A leucine sits on one of the surface helices of our target, 5-formyltetrahydrofolate cyclo-ligase from Lachnoclostridium. Around it lie the side chains of our starting design, a 64-residue minibinder built from two helices.

The target: MMDKYTLREKNRTQRNQMSEEESKVKSSTILDQLLRLPDFMMADDLFTFVSFGKEVDTHGLITGALLSGKRVYVPKVLDKKFMEFYQIETLEELLPGTLGILEPEPKNMGQMKEDRNQIMIVPGLAFDLMGNRIGYGGGYYDRYFIEHPNPNLKKVAIAYDFQIEKVLQTEQFDVPMHRIVTEKRQIVFD

The starting binder: MEELIKKAMKNLKSQAEAILDMIKERDENGKPISEKLKKHAYKFVDKYKEEYEKLKKRYEKLKQ

A model of the two together, with the target as the first chain:
């Protein structure tokens, strides 16, 4: 079993080796699948990362969600270990933040609400067939889930199919995904 | 790859049309979107159309 650090570097390297065309083609296929999910269609609130580089592209998803009238929340890092989600009305309002990643102004913080239909699009460098996830190493999403519990939140990971492993080494507090969507398949849990 | 490109072309066209339809529907129903969001949405439509044309050329080469 490959350790987390080595696996992160392998997958980061493989992702960065994709051409722009390949990344766009695969992202388009993933987006089409997301738009057809009942959990996405029924969601009032979308929590999602704002993709950069060769990540699966979320910009079209965000734009479409805003136009359909959903409330869209995107992350801002508040310090080295904590992030919160804040509402946006356009991608144009985002400004470079920590690490140069586009971040929202800290207004209208998103809240986990069990009486709303809420979906979160979750990034990562690796996932397994059990729904486990390896993130970028900062622990931001795992910490967010601990601090903002909502058993009704639908957590949908998006990834390129090469990021799917048979099994990952997991930590005690890792929060599993409900679904993983790649350009080749969907893996459903629970 | 050829099937993924074909599917991506279909998705890009459909997504661009959906954006334009949503803008029109909101205007007609008296619930217009902000000018800032509309401007951004039109940029996305232009981006999708440009990407569609690039993929179309790629697809045509693969079929030759």
């Amino acid at each position: 079993m490959m350790d987390k650090y080595t696996l992160r570097e392998k997958n980061r390297t493989q992702r960065n080796q994709m051409s722009e065309e390949e990344s766009k083609v695969k992202s388009s296929t993933i987006l089409d699948q997301l738009l057809r999910l009942p959990d996405f269609m029924m969601a009032d609130d979308l929590f999602t990362f704002v993709s950069f580089g060769k990540e699966v592209d979320t910009h079209g998803l965000i734009t479409g969600a805003l136009l359909s009238g959903k409330r869209v929340y995107v992350p801002k890092v508040l310090d080295k270990k904590f992030m919160e989600f804040y509402q946006i009305e356009t991608l144009e309002e985002l400004l470079p933040g920590t690490l140069g990643i586009l971040e929202p102004e800290p207004k209208n913080m998103g809240q986990m609400k069990e009486d709303r239909n809420q979906i979160m699009i979750v990034p990562g460098l690796a996932f397994d067939l059990m729904g486990n996830r390896i993130g970028y190493g900062g622990g931001y999403y795992d910490r967010y889930f601990i601090e903002h519990p909502n058993p009704n939140l639908k957590k949908v990971a998006i990834a390129y199919d090469f990021q799917i492993e048979k099994v990952l080494q997991t930590e005690q507090f890792d929060v599993p995904m409900h679904r993983i969507v790649t350009e080749k398949r969907q893996i459903v849990f629970d | 790859m050829e099937e993924l490109i074909k599917k991506a072309m279909k998705n890009l066209k459909s997504q661009a049309e959906a954006i334009l339809d949503m803008i029109k529907e909101r205007d007609e129903n008296g619930k217009p979107i902000s000018e800032k969001l509309k401007k951004h949405a039109y940029k996305f439509v232009d981006k999708y159309k440009e990407e569609y044309e690039k993929l179309k050329k790629r697809y045509e080469k693969l079929k030759q």

That leucine is the target's Leu67. Each step mutates the incumbent, our best design so far, and is compared with it. All structures here are modeled, and every verdict on binding is a prediction from a computed interface score.

## Step 1: Ala8Ile

We begin with Ala8Ile in the binder's first helix, where alanine rests against the target's Val25. Predicted binding is reduced, and we keep the starting design. The model finds no convincing placement for the mutant, perhaps because a branched side chain needs more room.

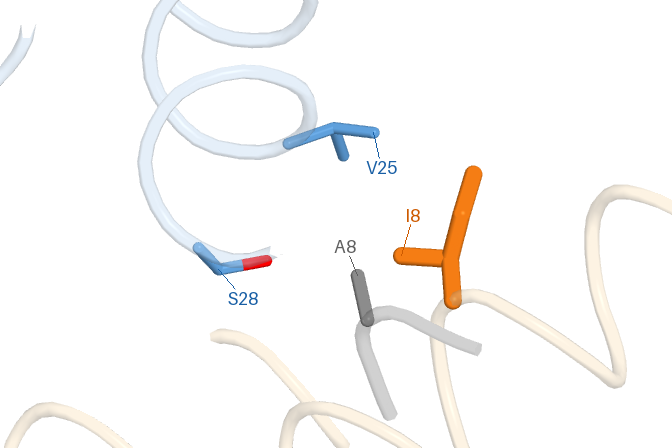
Ala8Ile beside Val25 and Ser28, with the old side chain gray, the new one orange and target residues blue. Dashes in these pictures mark polar contacts in a single prediction; only those that persist from model to model count as bonds in the text.

## Step 2: Arg58Gln

Arg58Gln replaces a second-helix arginine that forms a salt bridge with the target's Glu21. Computed binding goes down. The pose becomes uncertain, plausibly because neutral glutamine cannot supply the charge pairing.

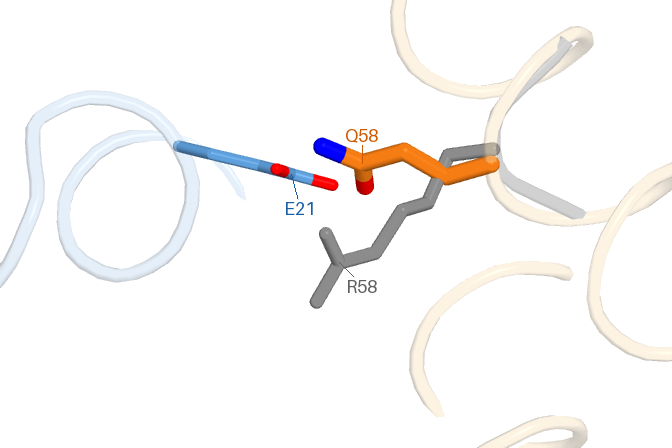
Arg58Gln, overlaid on the earlier pose, near the target's Glu21.

## Step 3: Gln15Met

Gln15Met changes a first-helix glutamine lying against the target's Leu31. The mutant is inferior by the score. Methionine might seem a natural partner for leucine, but no reliable pose emerges, and the contacts leave the loss unexplained.

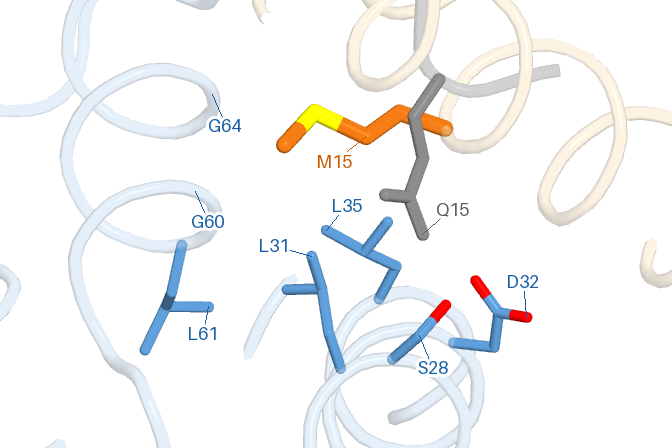
Gln15Met with the target's Ser28, Leu31, Asp32 and Leu35.

## Step 4: Met1Leu

At the binder's tip, Met1Leu alters a residue that only grazes the target's Glu22. The mutation is predicted to diminish binding. The model cannot place this variant with confidence, and so faint a contact hardly tells us why.

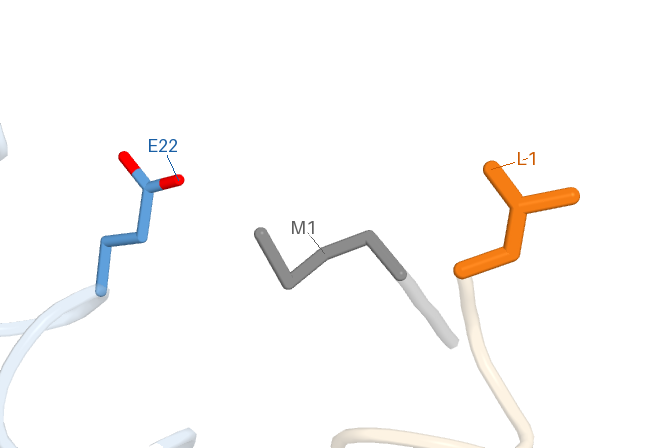
Met1Leu, superimposed on the earlier pose, beside the target's Glu22.

## Step 5: Phe44Ile and Tyr48Thr

Phe44Ile and Tyr48Thr remove aromatic rings from the second helix. Phe44 lies on the target's His59 and Gly60, while Tyr48 brushes Leu31 and Gly60. Together they are predicted to destabilize the complex, leaving no dependable pose. Glycine leaves open surface that a broad ring can cover, so smaller side chains may fall short, though we cannot separate the two mutations.

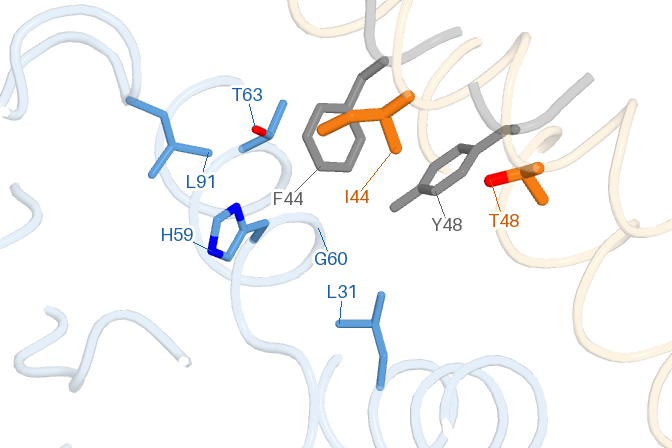
Phe44Ile and Tyr48Thr near the target's Leu31, His59, Gly60 and Thr63.

## Step 6: Ala41Tyr

Ala41Tyr enlarges a second-helix residue that touches the target's Leu67. Predicted binding is reduced, so the starting design remains the incumbent. No clear docking arrangement appears; tyrosine probably overfills a space that suits a methyl group.

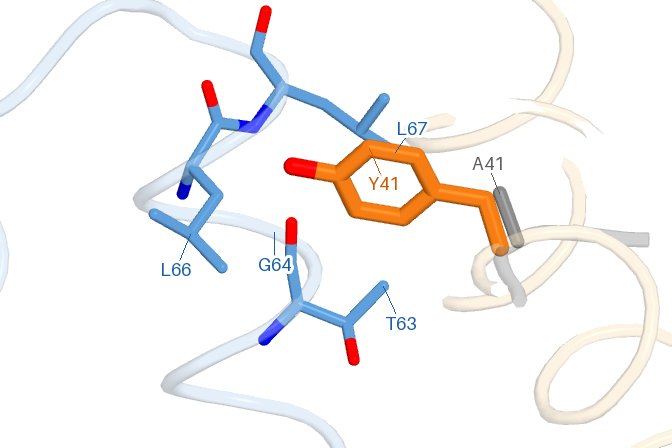
Ala41Tyr, laid onto the earlier pose, with the target's Thr63, Gly64, Leu66 and Leu67.

## Step 7: Leu12Ala and Met22Leu

In the first helix, Leu12Ala trims a residue with no consistent target contact, and Met22Leu replaces one touching the target's Leu67 and Ser68. Computed binding goes up, and we carry both forward.

Ala12 still has no regular partner, and Leu22 keeps Leu67 but lets go of Ser68. Elsewhere, the binder's Leu4 gains Glu21 and Glu22, and its Lys7 moves from Thr29 to Val25. Its Ala8 loses Val25, and its Asn11 loses Asp32. The helix may be settling differently, but neither mutation can take the credit alone.

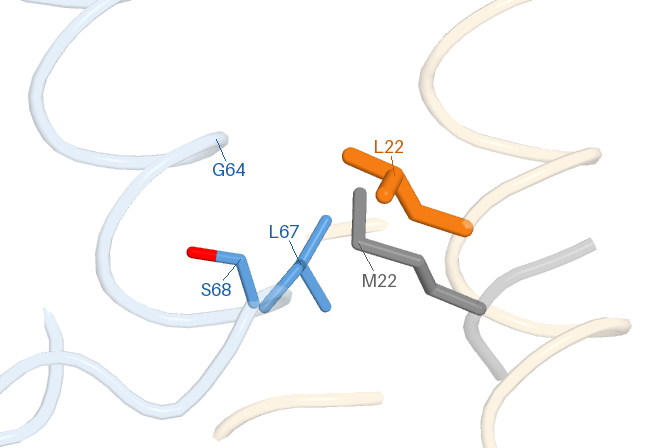
Met22Leu beside the target's Gly64, Leu67 and Ser68.

## Step 8: Leu37Glu and Glu51Asp

Now consider Leu37Glu with Glu51Asp, both in the second helix. Leu37 nestles against the target's Leu66, Leu67 and Thr90, and Glu51 forms a salt bridge with its Lys24. The pair is inferior to the incumbent by the score, with no trustworthy pose. Charge in a greasy patch could be responsible, as could aspartate's shorter reach.

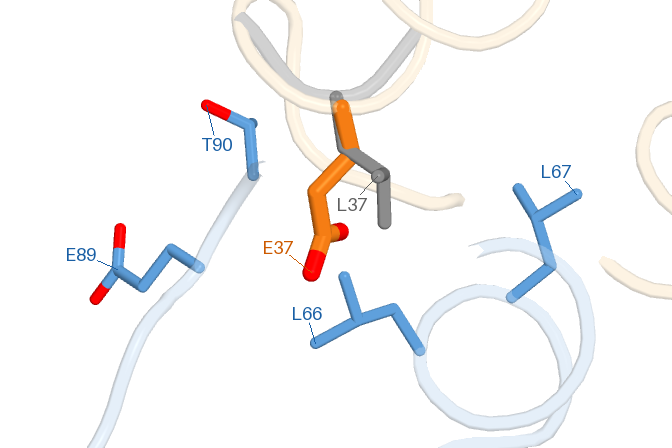
Leu37Glu, overlaid on the earlier pose, near the target's Leu66, Leu67, Glu89 and Thr90.

## Step 9: His40Glu

His40Glu changes a second-helix histidine that hydrogen-bonds to the target's Thr63 and leans on Thr90 and Leu91. Predicted binding is greatly improved, giving us a new incumbent.

Glu40 keeps those contacts and adds hydrogen bonds to the backbone of the target's Leu91 and Glu92. A carboxylate is a good acceptor for backbone NH groups, which likely outweighs the like charge of Glu92 nearby. Meanwhile, the binder's Met1 settles onto Glu22 and Val25, and its Leu4 leaves Glu21, Glu22 and Val25 for Lys26.

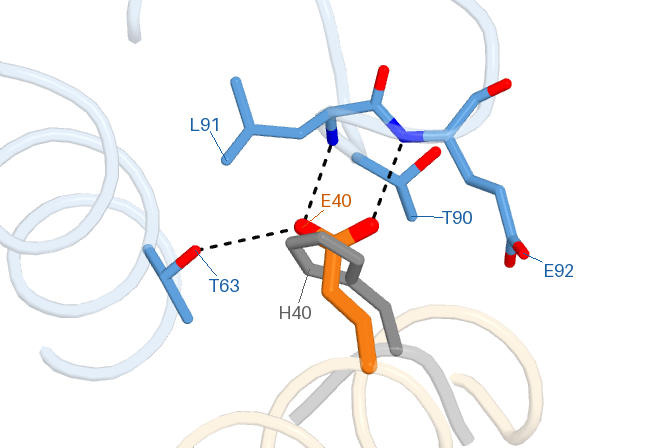
His40Glu with the target's Thr63, Thr90, Leu91 and Glu92.

## Step 10: Ala8Gln

Ala8Gln revisits the binder alanine that, in this incumbent, again touches the target's Val25. Computed binding goes down sharply. Glutamine still reaches Val25, but the binder's Met1 and Leu4 lose their target contacts. As with isoleucine, extra bulk seems unwelcome, here perhaps prying the end of the helix away.

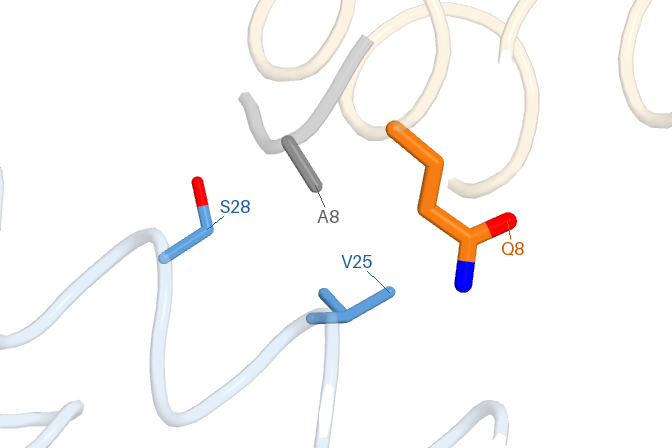
Ala8Gln next to the target's Val25 and Ser28.

## Step 11: Ala41Tyr

We meet Ala41Tyr in a new background, with alanine still against the target's Leu67. It is predicted to destabilize the complex severely. Once more the pose is unresolved, which strengthens the suspicion of crowding.

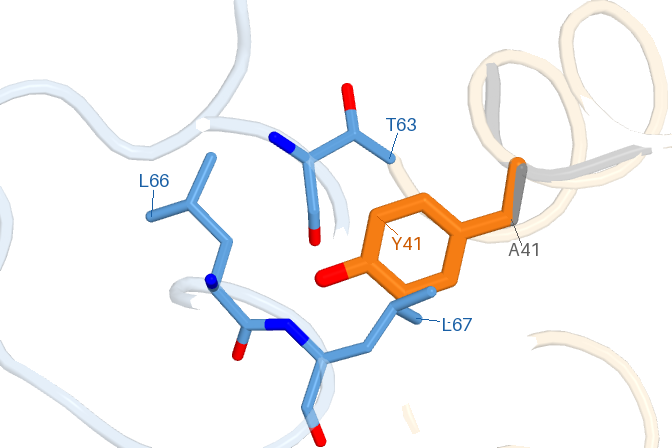
Ala41Tyr, superimposed on the earlier pose, beside the target's Thr63, Leu66 and Leu67.

## Step 12: Leu37Arg

Leu37Arg puts a positive charge where the binder's leucine meets the target's Leu66, Leu67 and Thr90. By the score it is far inferior, and the incumbent stays. The model offers no credible placement. Taken with the earlier glutamate variant, this suggests that the patch prefers a hydrocarbon side chain to either charge.

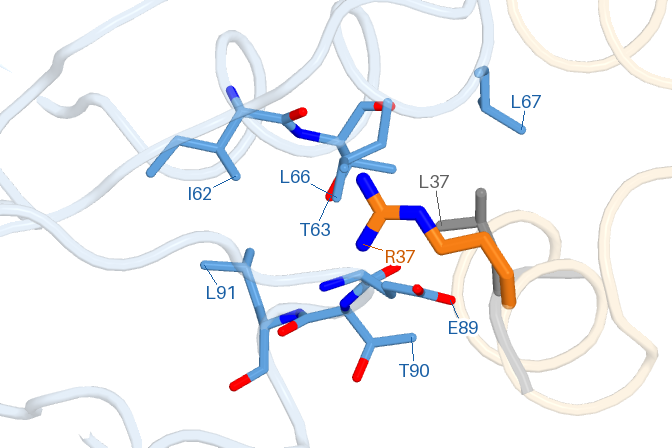
Leu37Arg, laid onto the earlier pose, near the target's Leu66, Leu67, Glu89 and Thr90.

## Step 13: Gln15Phe

Gln15Phe replaces a binder glutamine that by now only skims the target's Leu35. This is predicted to boost binding, and we adopt it. The ring packs against Leu31, Asp32 and Leu35. Since methionine fared poorly, the rigid, flat shape may matter more than greasiness alone, although that comparison spans different backgrounds.

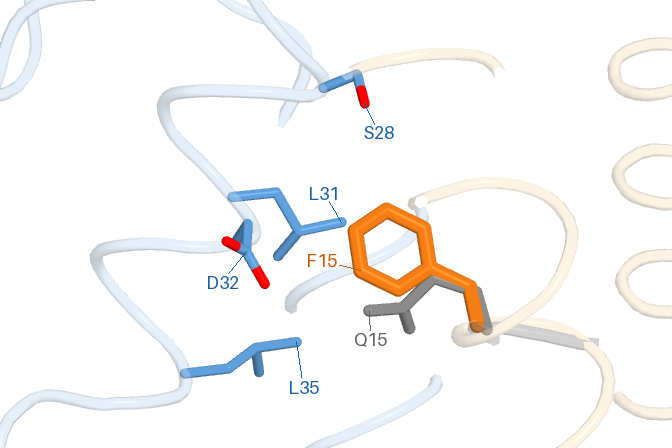
Gln15Phe with the target's Ser28, Leu31, Asp32 and Leu35.

## Step 14: Ile33Leu and Phe44Val

Ile33Leu changes a binder loop residue touching the target's Leu67, while Phe44Val shrinks the side chain now spanning His59, Gly60, Thr63 and Leu91. Predicted binding is reduced, and neither is kept. Leu33 holds on to Leu67, but Val44 retains only Thr63, and the binder's Phe15 slides from Leu31 and Asp32 toward Gly60. Losing the ring at 44 is the likelier cause, though it is never tested alone.

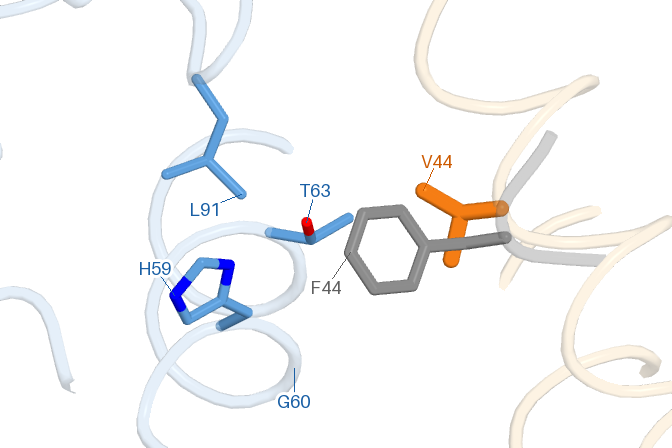
Phe44Val near the target's His59, Gly60, Thr63 and Leu91.

## Step 15: Ala8Gln and Arg26Leu

Ala8Gln, facing the target's Val25, comes with Arg26Leu, which replaces a first-helix arginine hydrogen-bonded to the backbone of Leu67. Computed binding goes down steeply, and no firm pose remains. Leucine's side chain cannot donate that bond, but Ala8Gln was already costly alone, so we cannot tell what Arg26Leu contributes.

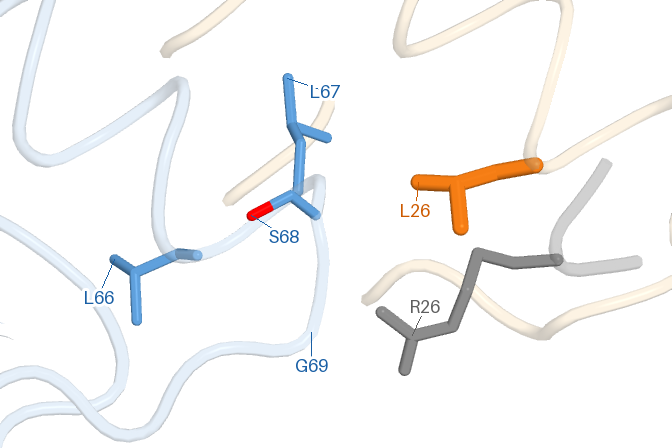
Arg26Leu beside the target's Leu66, Leu67, Ser68 and Gly69.

## What the target wants

The best design comes from step 13 and carries Leu12Ala, Gln15Phe, Met22Leu and His40Glu. Its modeled interface is confident, and its predicted binding is greatly improved over the start.

Its sequence: MEELIKKAMKNAKSFAEAILDLIKERDENGKPISEKLKKEAYKFVDKYKEEYEKLKKRYEKLKQ

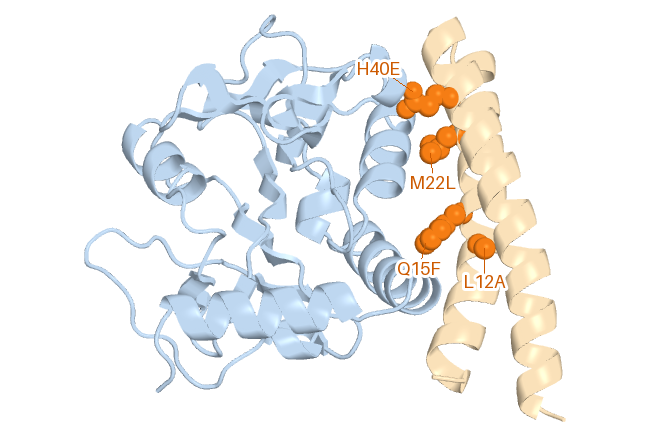
The final complex, with the target pale blue, the binder pale orange and the mutated side chains as orange spheres.

The predictions favor a nonpolar collar around the target's Leu67, formed by the binder's Ile19, Leu22, Ile33, Leu37 and Ala41. They favor phenylalanine at binder position 15, against Leu31 and Leu35, and probably at 44, over His59 and Gly60.

Among polar contacts, they favor glutamate at binder position 40, bonded to Thr63 and the backbone of Leu91 and Glu92, and arginine at 58, paired with Glu21. The binder's Asn11 bonds to Ser28, Arg26 to the Leu67 backbone and Lys43 to Glu92, though none is tested in isolation.

The predictions argue against bulk at binder positions 8 and 41, against charge at 37 and, less certainly, against shrinking Phe44.